The target is a DUF4412 domain-containing protein from Bacteroides. Its site combines a strand available for backbone pairing with neighbouring helices that present both hydrophobic and charged side chains.

Target sequence: MKKLLLLLAITFSLGVSAQEQEPASKSKTIAFLSKDGSLLKKEFYDIEGGKVNGVGFQNIIITDEKTKEKVGALRISTSYYSSALKNSETFIGTLDYDELDACIKSLEYMNDNIIRKIPETYTECEYSSRDGIRMNVFWSSKRKWAFMIQTKSYTNRSTQYLDITSLPVVIINLKNAQVQLKETLAIQPK

Starting nanobody (VHH): QVQLVESGGGLVQAGGSLKVSCAASGRTFSDDYVAWFRQAPGKEREFVSGISFAGNPLYADSVKGRFTISRDNTKNTVSLQMDSLKPEDTAVYYCAANDNGLLITRNPDSFDYWGQGTQVTVSS

Predicted starting complex, target first:
Amino acid sequence: MKKLLLLLAITFSLGVSAQEQEPASKSKTIAFLSKDGSLLKKEFYDIEGGKVNGVGFQNIIITDEKTKEKVGALRISTSYYSSALKNSETFIGTLDYDELDACIKSLEYMNDNIIRKIPETYTECEYSSRDGIRMNVFWSSKRKWAFMIQTKSYTNRSTQYLDITSLPVVIINLKNAQVQLKETLAIQPK
Amino acid sequence: QVQLVESGGGLVQAGGSLKVSCAASGRTFSDDYVAWFRQAPGKEREFVSGISFAGNPLYADSVKGRFTISRDNTKNTVSLQMDSLKPEDTAVYYCAANDNGLLITRNPDSFDYWGQGTQVTVSS
């Protein structure tokens, strides 16, 4: 029994380590980027107000120069500073264009409903994207609502904790990103 | 319950013209990327043409200059005008849609919705 539990713990640790390796993204944009031998042009577009307390929002248009295939998407970035290494690490999550409407509606529901009540028990509400971006509101130990954005699943260093007043600002940024992506791609050279 | 339905296929003489159309029900095309693929017997399905939500077309080299893709958002349709048809254009033509309208792709695996296909036959 104890030796079997140790064997299971070892195999689970090895399996957990293998499972902690990043699974393949379900993002349509990441799938576009995964083609071998592609020659990709990446064009980056700033969004008005596109930095919110250490979270960056930036649109990208990616063109395969050989096939002229294209994709437009939103990049969300978070950074982690390691005082031990005296450097920063940046994490990027990609939000597909067709996810923006559902993401916006989810955050609006959080802002208009979830955070307007004092919950009876610990409560959190989460939006998750195909690329593993997570956006949560949660009832903090300080007895108030808090907000967080994690850009890379399974990577706590990619998490940025935000004041709850950032939630409506992020909603505006997502709406601005949605409009800018549509307008930018509509005028792209053929 | 999204359905794409192709129409307008048929038999035509080489050098002739044909127009195929794709109508959607259960969703609107207005924000979609819509494409035509074709498959001849014994061959893999290949990209023919696609059109962005903004009306910007993409064409396979083999049809460029002969085929014209267009969209009509009021009728919720996408059409492919095929001129100067050749026997090698003979295939089943499939309509496909991707609800990510900003993913302009030739890759059939990127499309979420497919029609049943319409046969186009070009005789010598």

Residues are numbered sequentially along each chain, not by an antibody scheme. In the starting design, binder CDR3 residues L102 and I104 form backbone hydrogen bonds with target G72 and K70, while CDR2 rests against target K68, K182, L185 and A186. Each round mutates the parent sequence, the best design so far, and is compared with it. All structures and binding effects are model predictions, and experiments might show something different.

Round 1 makes L102→I in CDR3, and the design ranks far lower. The leucine packs against target Y97, L181 and L185, whereas the isoleucine variant has no reliable pose. Branching next to the backbone may fit poorly at a position that also pairs with target G72.

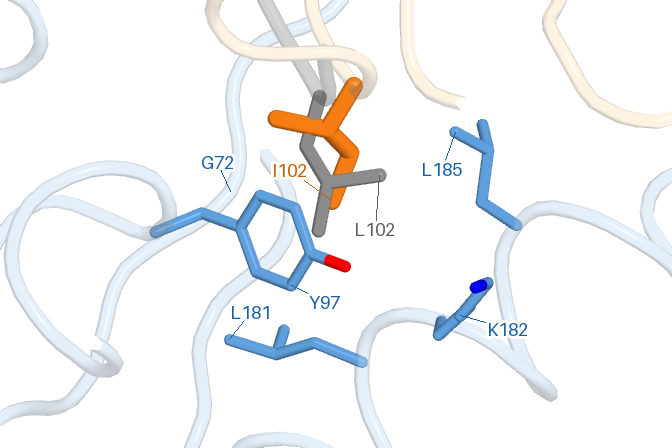
Binder L102→I, with the old side chain in gray, the new one in orange, and target residues including G72, Y97 and L185 in blue. In every panel, a dashed line is a polar contact in that particular model; the description keeps to bonds found in a majority of the models.

With L102→K in round 2, the variant scores far below the parent sequence. It cannot be placed on the target with confidence, plausibly because a charged amine is costly to bury among the hydrophobic groups that surround the leucine.

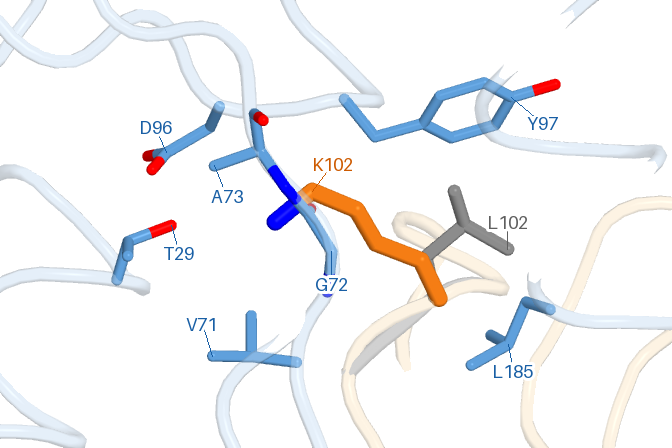
Binder L102→K, overlaid on the parent pose, with target G72, Y97 and L185.

Round 3 pairs L102→M with N107→D in CDR3, and the modelled interaction gets stronger. Methionine keeps the leucine's contacts and adds packing against target G72, while binder position 107 only grazes target E69 before and after. A flexible, unbranched hydrophobic chain may suit the pocket, although neither mutation is tested alone. Both are carried forward.

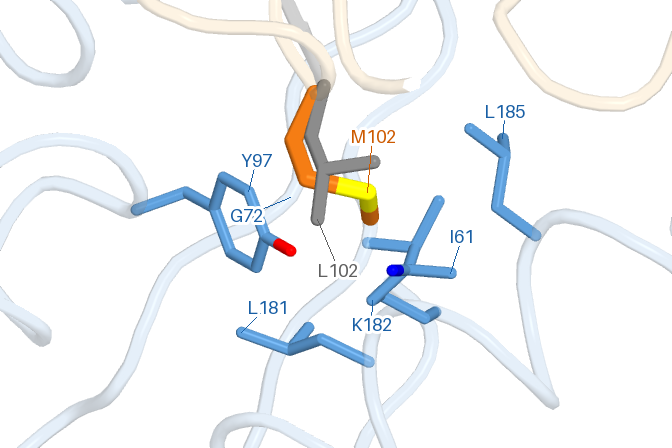
Binder L102→M among target G72, Y97, L181 and L185.

In round 4, F53→Y in CDR2 and L103→I in CDR3 together rank lower. The tyrosine trades packing on target L185 for A186 and hydrogen-bonds to the backbone of target K182 and A186. The isoleucine still touches target K28 and V71, but binder L58 loses target K68. Added hydrogen bonds do not ensure a better design.

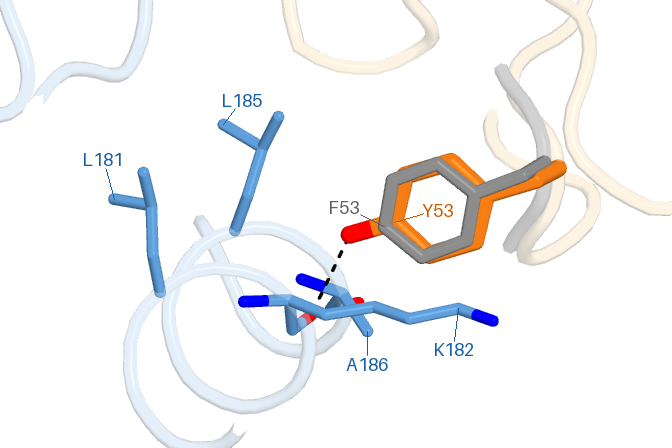
Binder F53→Y beside target K182, L185 and A186.

Round 5 introduces N100→R in CDR3, which scores far below the parent sequence. The asparagine lies against target D98, and the arginine variant yields no dependable pose. Although its charge complements the aspartate, arginine may be too long for this space.

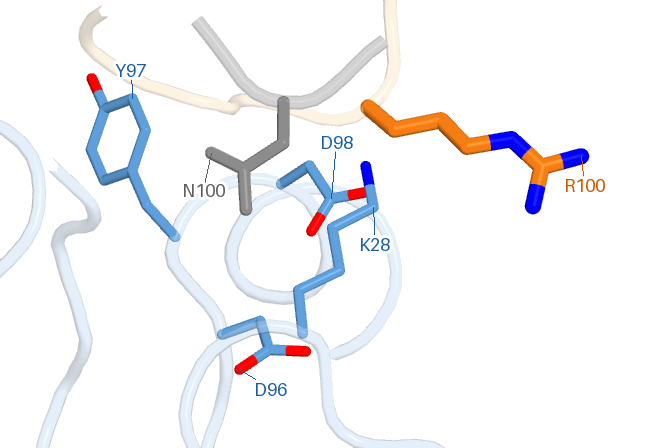
Binder N100→R near target K28, D96, Y97 and D98.

Round 6 tests L103→I alone, and the modelled interaction gets weaker. Both side chains pack against target K28 and V71, so the contacts do not explain the decline. This mutation may account for some or all of the loss in round 4, leaving the effect of F53→Y unresolved.

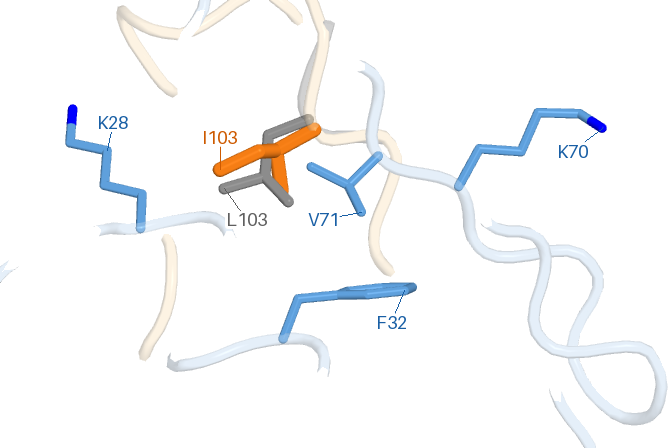
Binder L103→I with target K28, F32 and V71.

The round 7 variant, carrying A54→G in CDR2 and D107→S in CDR3, ranks lower. Removing the alanine methyl group nearly abolishes contact with target A186, while serine, like aspartate, only brushes target E69. Lost packing, a looser loop or the missing charge could each contribute.

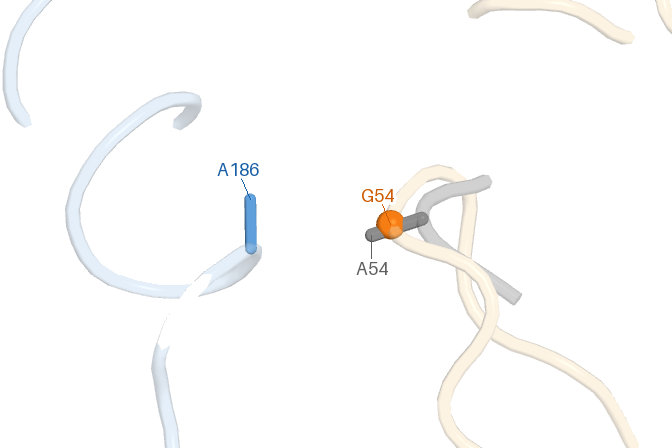
Binder A54→G next to target A186.

Round 8 makes D112→W in CDR3, and the modelled interaction gets much weaker. The aspartate, salt-bridged to target K28 in the starting design, is only marginally in contact with it in the parent sequence. Tryptophan finds no stable partner. So small a contact change hardly explains the loss, though the bulky ring might disturb the loop.

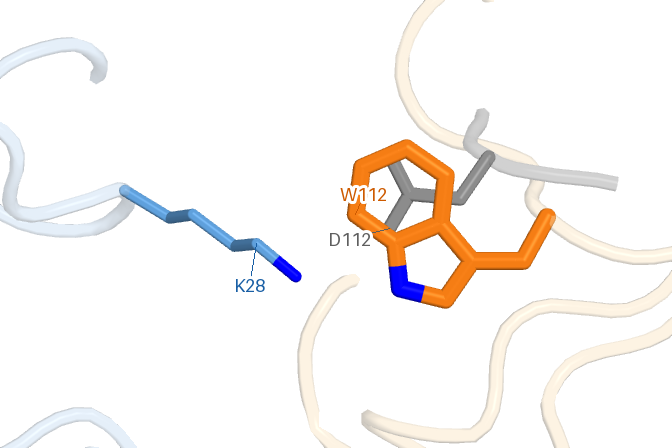
Binder D112→W and target K28.

Combining L58→I in CDR2 with L103→F in CDR3, round 9 scores far below the parent sequence. Binder position 58 all but loses its packing on target K68, and the phenylalanine exchanges target K28 for F32 while keeping V71. Either change in shape could be responsible.

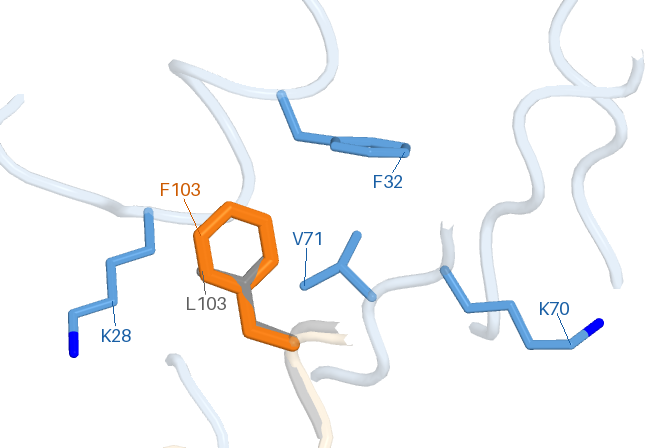
Binder L103→F with target K28, F32 and V71.

In round 10, N56→D in CDR2 ranks lower. The aspartate retains the asparagine's packing on target K190 and adds a salt bridge to it. That lysine ends the target chain and is probably mobile and solvated, so the pairing may be worth little, but the contacts leave the decline unexplained.

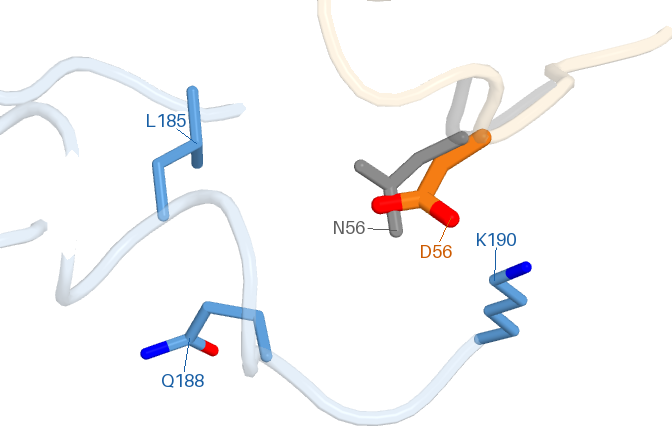
Binder N56→D near target L185, Q188 and K190.

Round 11 places L58→Y in CDR2, weakening the modelled interaction. Leucine packs against target K68, whereas tyrosine only skims K68 and K70. As with isoleucine in round 9, the replacement seems unable to reproduce the leucine's fit.

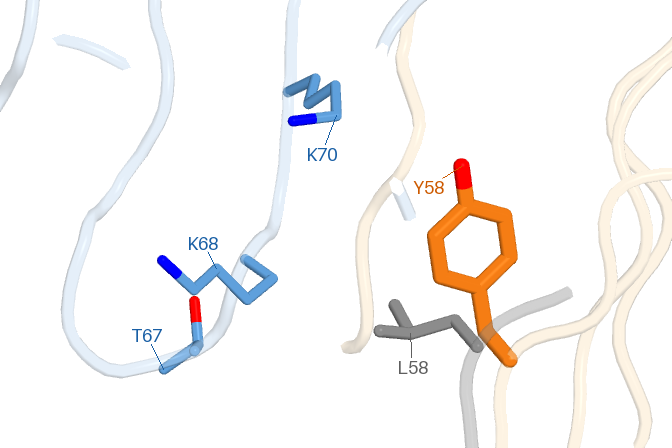
Binder L58→Y beside target T67, K68 and K70.

Round 12 introduces G55→W in CDR2, and the design ranks higher. The glycine scarcely reaches target K190, but the tryptophan packs against target I61, K70, V71 and A186 and hydrogen-bonds to the backbone of L185. Its large ring appears to fill unused space between strand and helix. Nearby contacts shift: binder F53 gains target Y97 and A186, and both binder F53 and M102 lose target L185. The mutation joins the parent sequence.

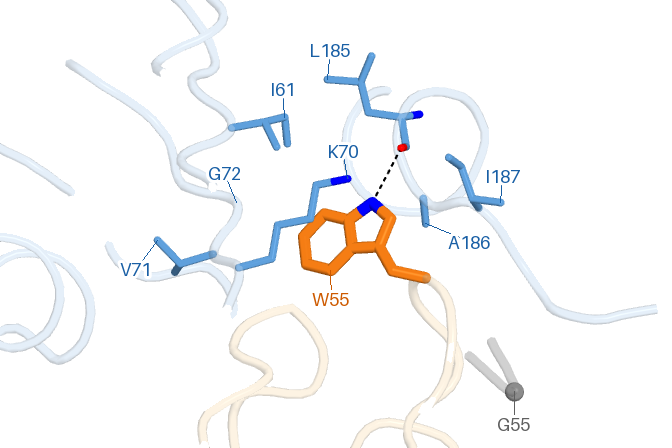
Binder G55→W, with the old binder overlaid on the new pose, among target I61, K70, V71, L185 and A186.

With N98→E in CDR3, round 13 scores above the parent sequence. A hydrogen bond to target K28 becomes a salt bridge, and packing on that lysine persists. The new pairing apparently outweighs both the nearby like charge of target D98 and the loss of two contacts, binder D112's salt bridge to target K28 and binder D99's packing on target D98. This mutation is also kept.

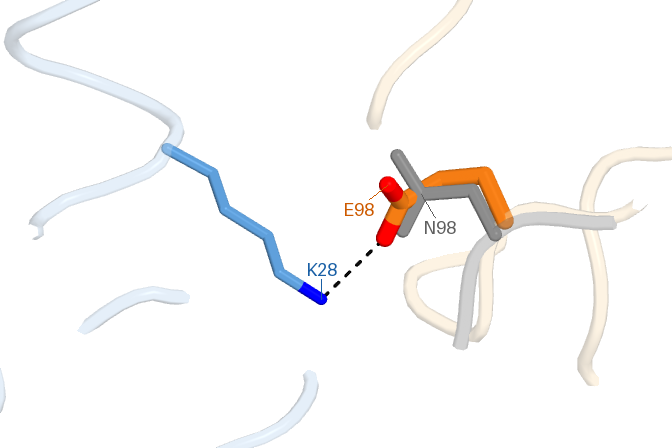
Binder N98→E and target K28.

Round 14 makes I104→Q in CDR3, and the ranking is essentially unchanged. The backbone hydrogen bond with target K70 survives, while packing on that residue disappears. New hydrogen bonds from the CDR2 backbone to target Q188 may compensate, or this position may matter mainly through its backbone. The parent sequence keeps isoleucine.

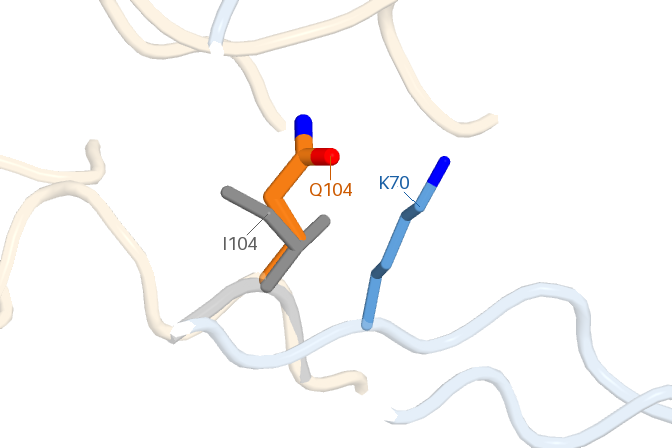
Binder I104→Q beside target K70.

In round 15, W55→S in CDR2 accompanies D99→N in CDR3, and the modelled interaction gets much weaker. Serine keeps none of the tryptophan's packing or hydrogen bonds. Asparagine avoids the like charge of target D98 but gives up the aspartate's salt bridge to target K28. Neither new residue holds a lasting contact. Round 12 suggests that losing the ring matters, but the two effects are not separated.

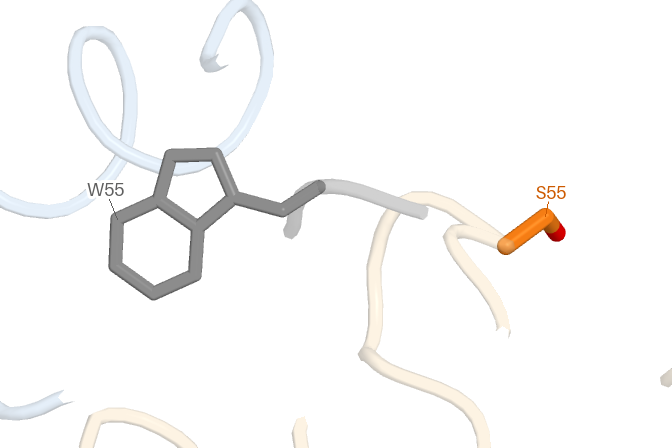
Binder W55→S, with the old binder overlaid on the new pose.

The best design is the round 13 variant, which carries G55→W, N98→E, L102→M and N107→D. It ranks far higher than the starting design, and its interface is predicted with confidence.

Final sequence: QVQLVESGGGLVQAGGSLKVSCAASGRTFSDDYVAWFRQAPGKEREFVSGISFAWNPLYADSVKGRFTISRDNTKNTVSLQMDSLKPEDTAVYYCAAEDNGMLITRDPDSFDYWGQGTQVTVSS

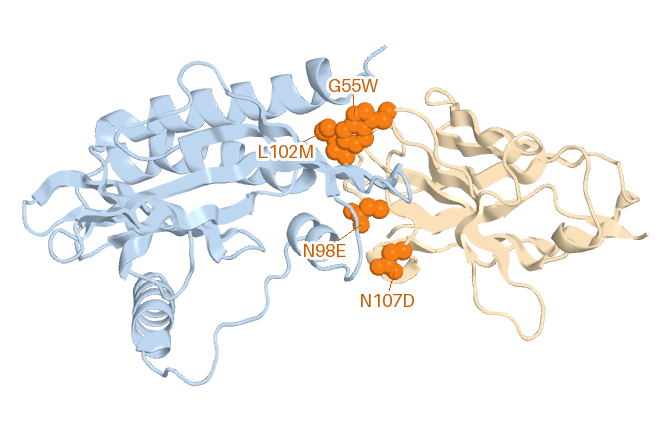
The final complex, with the target in pale blue, the binder in pale orange, and side chains that differ from the start as orange spheres.

The predictions favor a binder whose CDR3 runs along the target strand, with positions 102 and 104 pairing with the backbone of target G72 and K70, and binder T105 and R106 hydrogen-bonding around target E69 and T67. Binder position 102 suits methionine or leucine against target Y97 and L181, and leucine is the best of those tried at binder 58 and 103. Position 104 tolerates glutamine. In CDR2, the predictions favor tryptophan at 55 against target I61, V71 and A186, supported by binder F53 and A54. Acidic side chains complete the interface, with binder E98 and D99 meeting target K28 and binder D31 meeting target K182.

The predictions disfavor isoleucine at binder 102 or 103, lysine at 102, arginine at 100, tryptophan at 112, tyrosine at 58 and aspartate at 56. Added bulk or charge appears to help where it has a well-placed partner, as with a ring between the target's strand and helix or a carboxylate beside target K28.